Interface edits in a nanobody designed against an OmpA family protein

The target is an OmpA family protein from Aquisalimonas sp. 2447, possibly a single domain of it. The site spans an N-terminal helix, the C-terminal strand and neighbouring residues.

Target sequence: MPPHEPLLGKLARALEAVEGRIVVAGHTDSQAIRTTRFPSNWHLSLERANSVARQLDERASLSGRLLPEGRGATEPVAGNDTAEGRARNRRVTIEIRTQ

Starting nanobody (VHH, 121 residues): EVQLVESGGGLVQAGGFLRLSCELRGSTFSNDVMAWFRQAPGKEREFVAGMLGDNIHFEFVKGRFTISRDNAKSTVYLQMSSLKPEDTAIYFCARGLRIEIPLSASGYDYWGRGTQVTVSS

Predicted structure:
């Protein structure tokens, strides 16, 4: 079980009380991925977003408000030239969109 | 322009209590995340507590610290109890428009200058 379980439950309940669309965006590092299941970094990033969105939806009444998106490697927060930086880029972000 | 101004730090004895304040200037609270981070000498900033809206607290310091806010004063608080010498650090208030999983400082776009907390033996 991922170590994020308590955080996701707390987040899901907080998101119930907040209005707006909930953008769940997946991100990868810059290393190219091409597999049968994940033909591109975009596909992998979307699956990460979907996985988190499903977990949020299981823990709170958020139906209709979750918007999973794949961002591939387009929004790095650290350099991709080190393993540490690449690990930081492999993430999911959750943002409230009020418009 | 958004500014975050921390206050309330100082020297306190172990086992003591302290309340940090963070005033949000240039904006009002919204659906963003407000958080406290701390940084001890020689260490990276670490998440202490966070809050989305009025309803949910994110807390990783074993129940000793509680985040809250006062919307009328545009101020976020960190109530610190049972303080220990290892809590000595600069405490930073942060505001982000998004939450990162796993949690990290890179999810926050606005930062205060920090307020020093020193816990003596």

All structures and outcomes are computed predictions and may not reflect real binding. Numbering is sequential along each chain and follows no antibody scheme. Edits are always in the binder, and each design is compared with the current lead, initially the starting nanobody.

At the outset, binder CDR2 residues Leu52, Ile56 and Phe58 lie against the target helix. CDR3 follows the strand, with Ile99 and Ile101 forming backbone hydrogen bonds to target Ile94 and Val92, respectively, and Glu100 forming a salt bridge with target Arg91.

Design 1. Versus the starting nanobody, the His57Ala + Ser106Asp variant is predicted to be the stronger binder. In CDR3, Asp106 keeps serine's contact with target Val77 and adds a salt bridge to target Arg88. In CDR2, His57 grazes target Lys10, whereas alanine makes no lasting contact. The new charge pair plausibly explains the gain, although neither edit is tested alone. Both are carried forward.

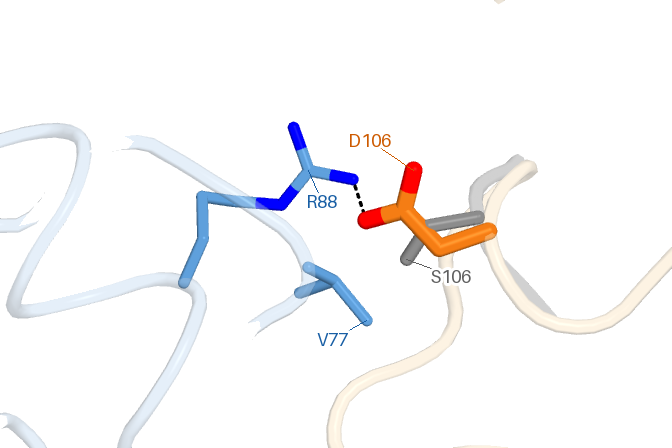
Ser106Asp with target Val77 and Arg88, showing the old side chain in gray, the new in orange and target residues in blue. Each close-up shows one of several predicted models, with close polar atoms joined by dashes; the text follows the consensus of the predictions, so the two can differ.

Design 2. On this prediction, Ala57Trp + Ser104Glu would make binding much weaker. Neither Ala57 in CDR2 nor Ser104 in CDR3 contacts the target consistently, yet the variant cannot be placed reliably. Lost contacts do not explain this, though tryptophan may be too bulky beside the helix. The current lead stands.

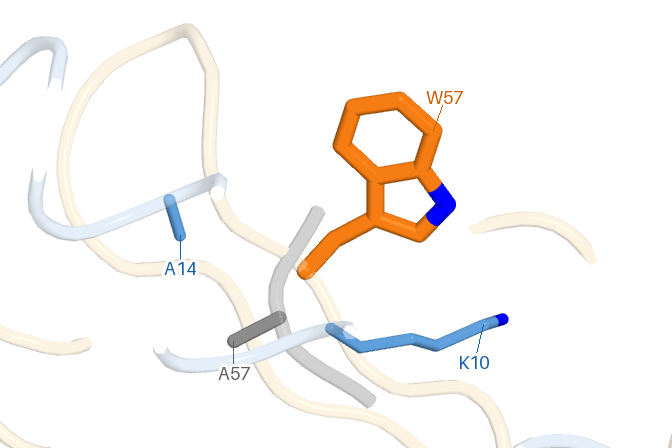
Ala57Trp, superposed on the earlier pose, with target Lys10 and Ala14.

Design 3. Asn55Phe + Phe58His + Leu103Asn is a large predicted loss for binding. In the current lead, Asn55 brushes target Ala17, while Phe58 and Leu103 rest on target Leu11 and Leu7, respectively. No dependable complex emerges, perhaps because more polar side chains cover these helix leucines poorly. The edits are dropped.

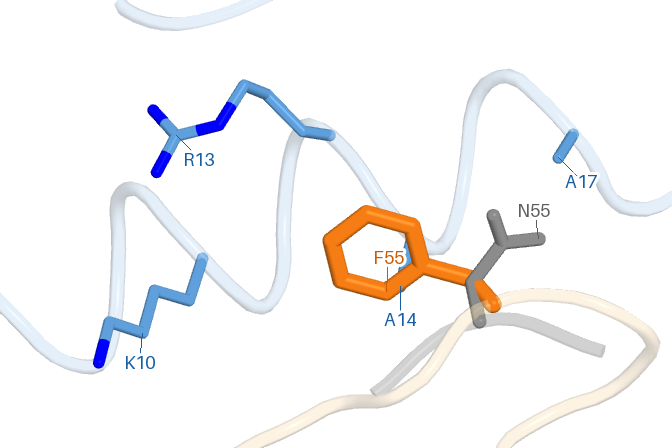
Asn55Phe with target Lys10, Arg13, Ala14 and Ala17.

Design 4. As a result of Asn55Ile + Ala57Tyr + Pro102Gln, predicted affinity decreases sharply. Beforehand, Asn55 only skims target Ala17, Ala57 has no stable partner, and CDR3 Pro102 lightly touches target Arg90 and Arg91. The variant's placement is uncertain. Crowding in CDR2 or loss of proline's backbone restraint could be responsible, and none of the edits is kept.

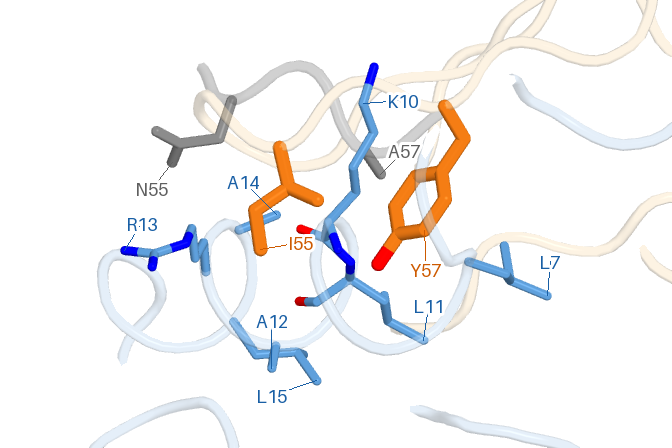
Asn55Ile + Ala57Tyr, superposed on the earlier pose, with target residues including Lys10, Leu11 and Ala14.

Design 5. Versus the current lead, the Ile99Phe + Ala105Trp variant is expected to be a far weaker binder. In CDR3, Ile99 sits against target Leu11 and bonds to the Ile94 backbone, while Ala105 has no regular contact. No convincing binding mode remains, possibly because an aromatic ring at 99 fits poorly between helix and strand. Both edits are discarded.

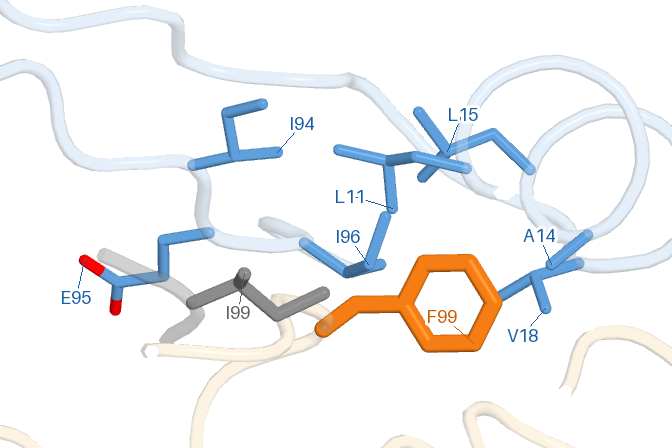
Ile99Phe, superposed on the earlier pose, with target residues including Leu11, Leu15, Ile94 and Ile96.

Design 6. On this prediction, Asn31Phe + Asn55Thr + Pro102Gly would weaken binding greatly. The original contacts are all marginal: CDR1 Asn31 with target Val18, Glu19, Ile96 and Thr98, Asn55 with target Ala17, and Pro102 with target Arg90 and Arg91. They do little to explain why the variant lacks a reliable pose, though glycine may loosen CDR3. The current lead is unchanged.

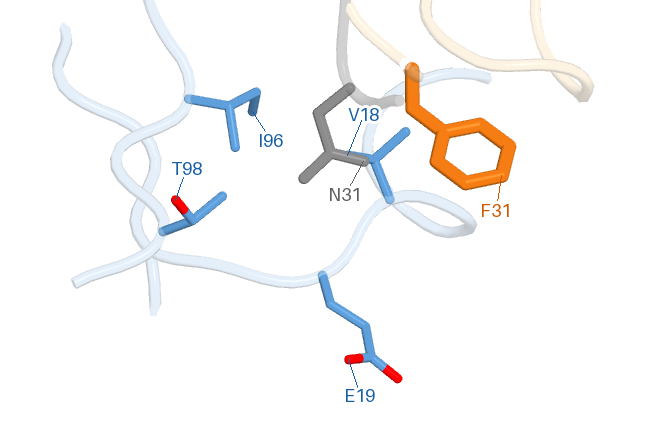
Asn31Phe, superposed on the earlier pose, with target Val18, Glu19, Ile96 and Thr98.

Design 7. Asn55His + Leu103Tyr + Ala105Arg is a large loss for modelled binding. His55 meets target Ala17 more fully than asparagine does, and Tyr103 retains leucine's contact with target Leu7. However, Arg105 replaces an unengaged alanine with a positive charge near target Arg88, the partner of binder Asp106. Repulsion is a plausible cause, and the edits are set aside.

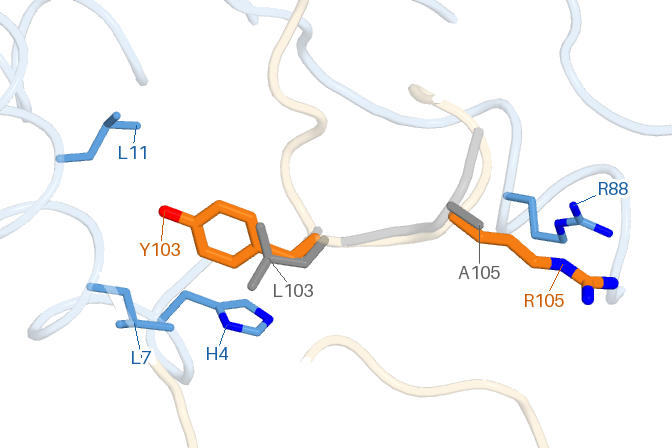
Leu103Tyr + Ala105Arg with target His4, Leu7, Leu11 and Arg88.

Design 8. As a result of Leu52Ile + Glu100Ser + Ile101Leu, predicted affinity increases. Binder residue 52 shifts from target Ala14, Leu15 and Val18 to Leu15 and Ile96. Ser100 gives up glutamate's salt bridge to target Arg91 and only grazes the strand, while Leu101 preserves the backbone bond to target Val92. Nearby, binder Arg98 gains a salt bridge with target Glu95. The reshaped aliphatic side chains may seat the loops better, but individual contributions cannot be separated. This design becomes the current lead.

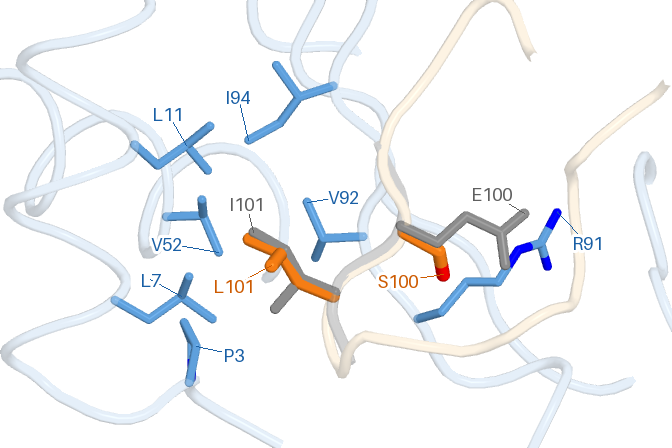
Glu100Ser + Ile101Leu with target residues including Leu7, Leu11, Arg91, Val92 and Ile94.

Design 9. Versus the current lead, the Asn55Ser + Leu103Pro + Tyr108Phe variant is predicted to bind more strongly. Ser55 settles against target Ala14, whereas Asn55 has no persistent contact in the preceding lead. Pro103 keeps the contact with target Leu7 and may stiffen CDR3; residue 108 stays unengaged. Elsewhere, binder Asn31 gains a hydrogen bond to the target Glu19 backbone, Ile52 reaches target Val18, and Ala57 meets target Leu11. Together these changes suggest a closer fit along the helix, and all three edits are carried forward.

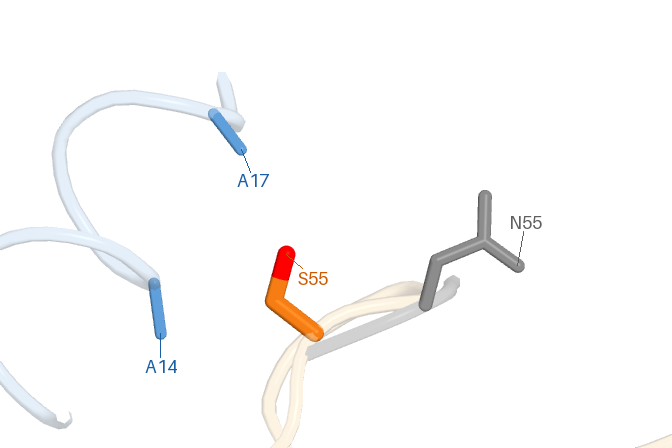
Asn55Ser with target Ala14 and Ala17, the old binder superposed on the new pose.

Design 10. On this prediction, Ala57His + Ser100Asp + Leu101Ala would make binding far weaker. In the current lead, Ala57 and Leu101 both contact target Leu11, Leu101 also meets target Ile94, and Ser100 skims the strand. The variant has no trustworthy placement. Alanine at 101 may leave a hydrophobic gap, while histidine may crowd the helix. The edits are not retained.

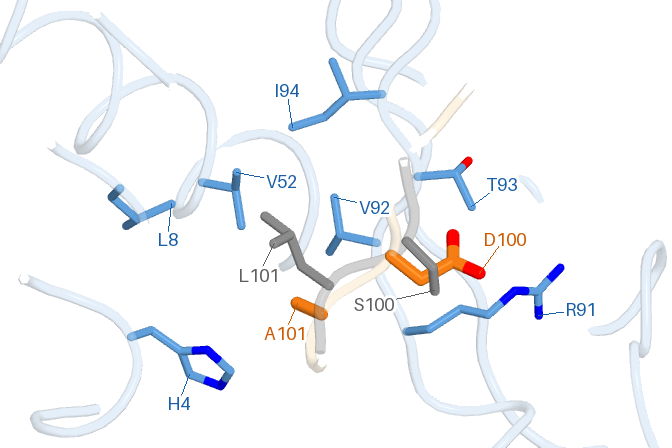
Ser100Asp + Leu101Ala, superposed on the earlier pose, with target residues including Arg91, Val92 and Ile94.

Design 11. Leu97Arg + Arg98Phe is a predicted loss for binding. CDR3 residue 97 remains peripheral to the strand. Phe98 still lies against target Thr93 and Glu95 but cannot form arginine's salt bridge. Binder Asn31 also loses its bond to target Glu19, and Ile52 leaves target Ala14 and Leu15. Packing alone seems a poor substitute for the charge pair, and the current lead stays.

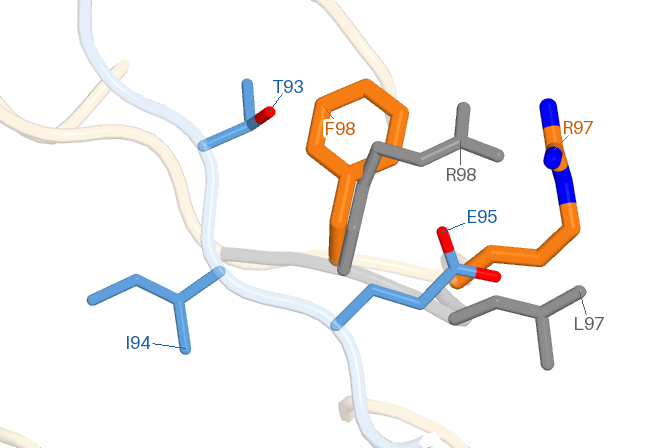
Leu97Arg + Arg98Phe with target Thr93, Ile94 and Glu95.

Design 12. As a result of Leu97Gln + Ser100Thr + Leu101Pro, computed affinity falls steeply. Leu97 and Ser100 touch the strand only lightly, but Leu101 pairs with the target Val92 backbone. Proline lacks an amide hydrogen and suits strands poorly, which may explain why no reliable complex is found. The edits are dropped.

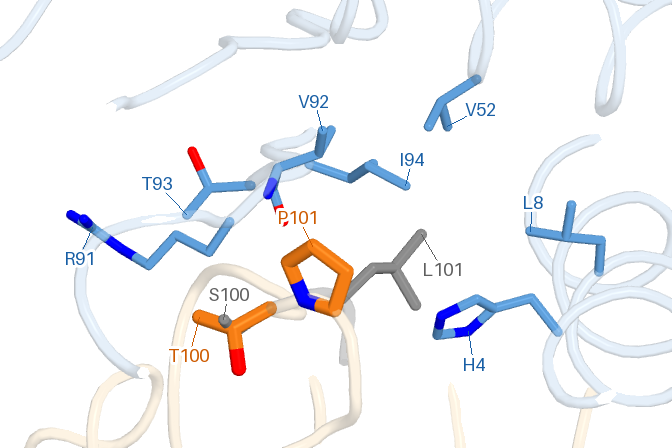
Ser100Thr + Leu101Pro, superposed on the earlier pose, with target residues including Val92, Thr93 and Ile94.

Design 13. Versus the current lead, the Ala57Ser + Asp106Asn variant is expected to bind much more weakly. Asn106 keeps the contact with target Val77 but loses the Arg88 salt bridge, and Ser57 leaves target Leu11 to brush Lys10. Binder Ile56 and Phe58 gain contacts with target Ala14 and Lys10, respectively, but Ile52 loses target Ala14 and Val18, and Asn31 loses its hydrogen bond. Since asparagine resembles aspartate in size, charge probably matters, although polarity at 57 may also contribute. Neither edit is kept.

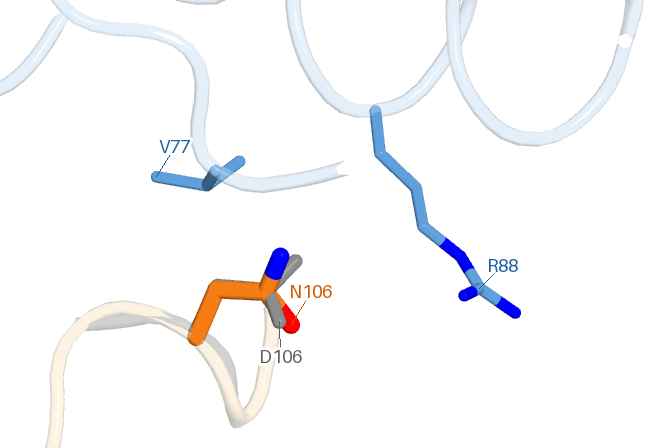
Asp106Asn with target Val77 and Arg88.

Design 14. On this prediction, Asn31Thr + Ser55Gly + Leu101Arg would weaken binding severely. The edits replace the partners of target Glu19 and Ile96 (Asn31), Ala14 (Ser55), and Leu11 and Ile94 (Leu101), leaving the binding mode unresolved. Burying arginine's charge among hydrophobic residues is a likely penalty. The current lead stands.

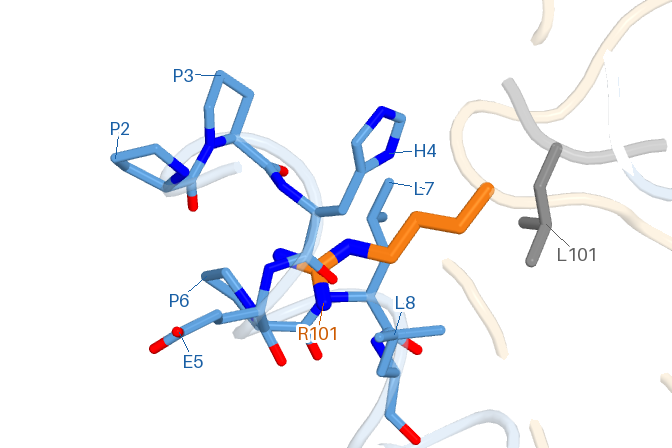
Leu101Arg, superposed on the earlier pose, with target residues Pro2 through Leu8.

Design 15. Glu59Tyr + Arg98Ser + Asp106Leu is a large computed loss for binding. The edits remove salt bridges to target Lys10, Glu95 and Arg88, respectively. Contact persists: CDR2 Tyr59 makes a backbone hydrogen bond with target Lys10, Ser98 meets target Glu95, and Leu106 lies against target Val77 and Arg88. Binder Leu101 gains target Leu7, but Ile52 and Ser55 lose target Ala14, and Ala57 loses target Leu11. Neutral contacts apparently cannot replace the charge pairs as a group, and the edits are discarded.

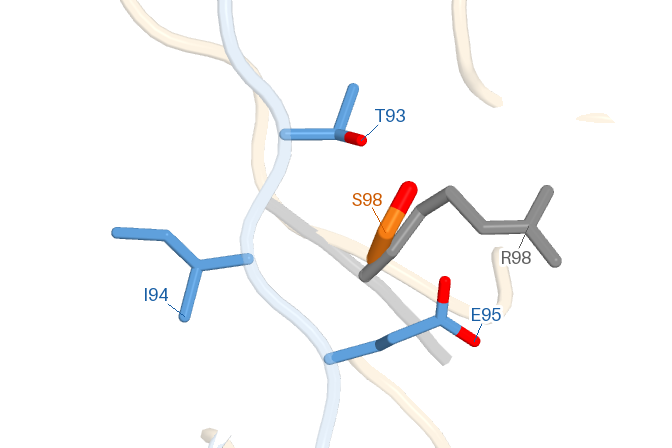
Arg98Ser with target Thr93, Ile94 and Glu95.

Design 16. As a result of Phe58Ile + Arg98Leu + Leu101Val, expected affinity decreases greatly. Smaller side chains replace Phe58, which covers target Leu7 and Leu11, and Leu101, which spans target Leu11 and Ile94. Leu98 also lacks the charge to pair with target Glu95. Any of these could account for the variant's uncertain placement, and none is retained.

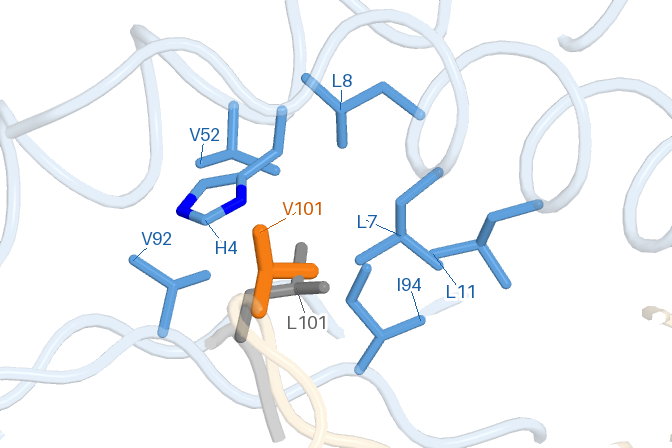
Leu101Val with target residues including Leu7, Leu11, Val92 and Ile94.

Design 17. Versus the current lead, the Leu97Phe + Leu101Phe + Pro102Arg variant is predicted to be a far weaker binder. Leu97 and Pro102 make only glancing contacts, whereas Leu101 fits against target Leu11 and Ile94. No dependable pose results. Phenylalanine may overfill that space, and Arg102 may be repelled by target Arg90. The edits are set aside.

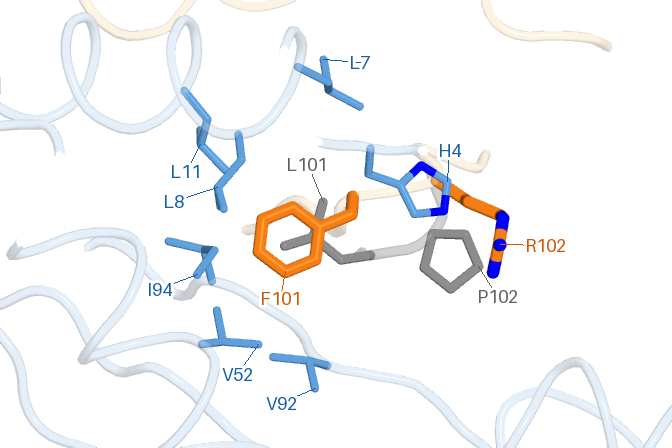
Leu101Phe + Pro102Arg with target residues including His4, Leu11, Val92 and Ile94.

Design 18. On this prediction, Ile52Asp + Leu97Ser would make binding much weaker. Ile52 covers target Ala14, Leu15 and Val18, while Leu97 grazes target Ile94 through Ile96. The variant cannot be positioned with confidence, plausibly because a carboxylate is costly to bury against this nonpolar patch. Neither edit is kept.

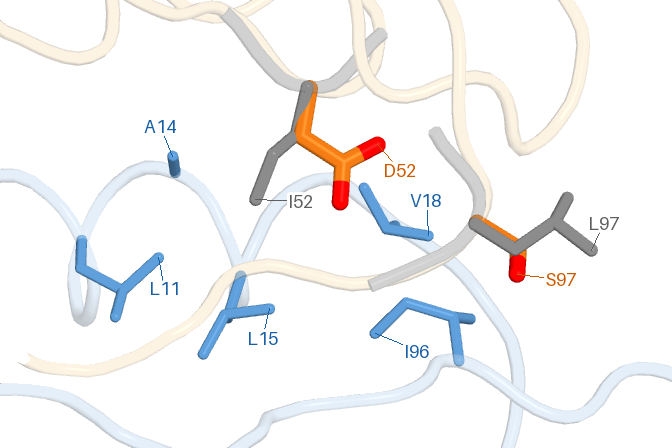
Ile52Asp + Leu97Ser with target Leu11, Ala14, Leu15, Val18 and Ile96.

Design 9 is the best overall, with a confidently modelled interface and much stronger predicted binding than the starting nanobody. It carries Leu52Ile + Asn55Ser + His57Ala + Glu100Ser + Ile101Leu + Leu103Pro + Ser106Asp + Tyr108Phe.

Final sequence: EVQLVESGGGLVQAGGFLRLSCELRGSTFSNDVMAWFRQAPGKEREFVAGMIGDSIAFEFVKGRFTISRDNAKSTVYLQMSSLKPEDTAIYFCARGLRISLPPSADGFDYWGRGTQVTVSS

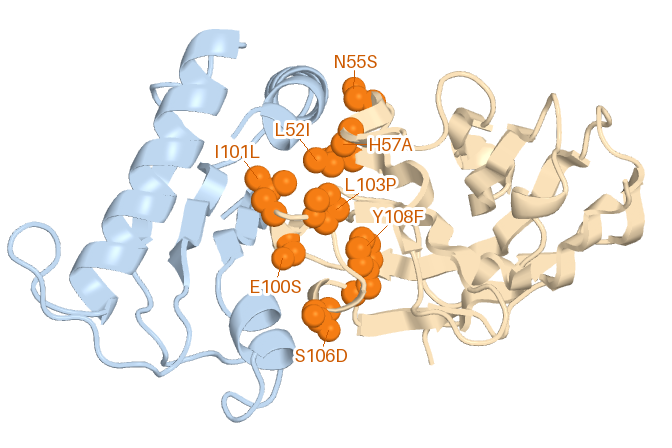
The final complex, with the target in pale blue, the binder in pale orange and side chains that differ from the start as orange spheres.

Because every design combines edits, preferences at single positions are inferences. The predictions favor a CDR3 that pairs with the target strand through binder positions 99 and 101, with isoleucine at 99 and leucine or isoleucine at 101. Along the helix, they favor hydrophobic cover from binder Ile52, Phe58, framework Phe60 and Pro103, together with small Ser55 and Ala57. Around this core, binder Glu59, Arg98 and Asp106 complement target Lys10, Glu95 and Arg88, and binder Asn31 bonds to the target Glu19 backbone. The salt bridge from binder position 100 appears dispensable.

In the binder, the predictions disfavor bulk at 55, 57 or 99, charge at 52 or 101, and shortened, aromatic or proline residues at 101. They also argue against replacing Pro102, neutralizing the retained salt bridges, or placing a positive charge beside target Arg88.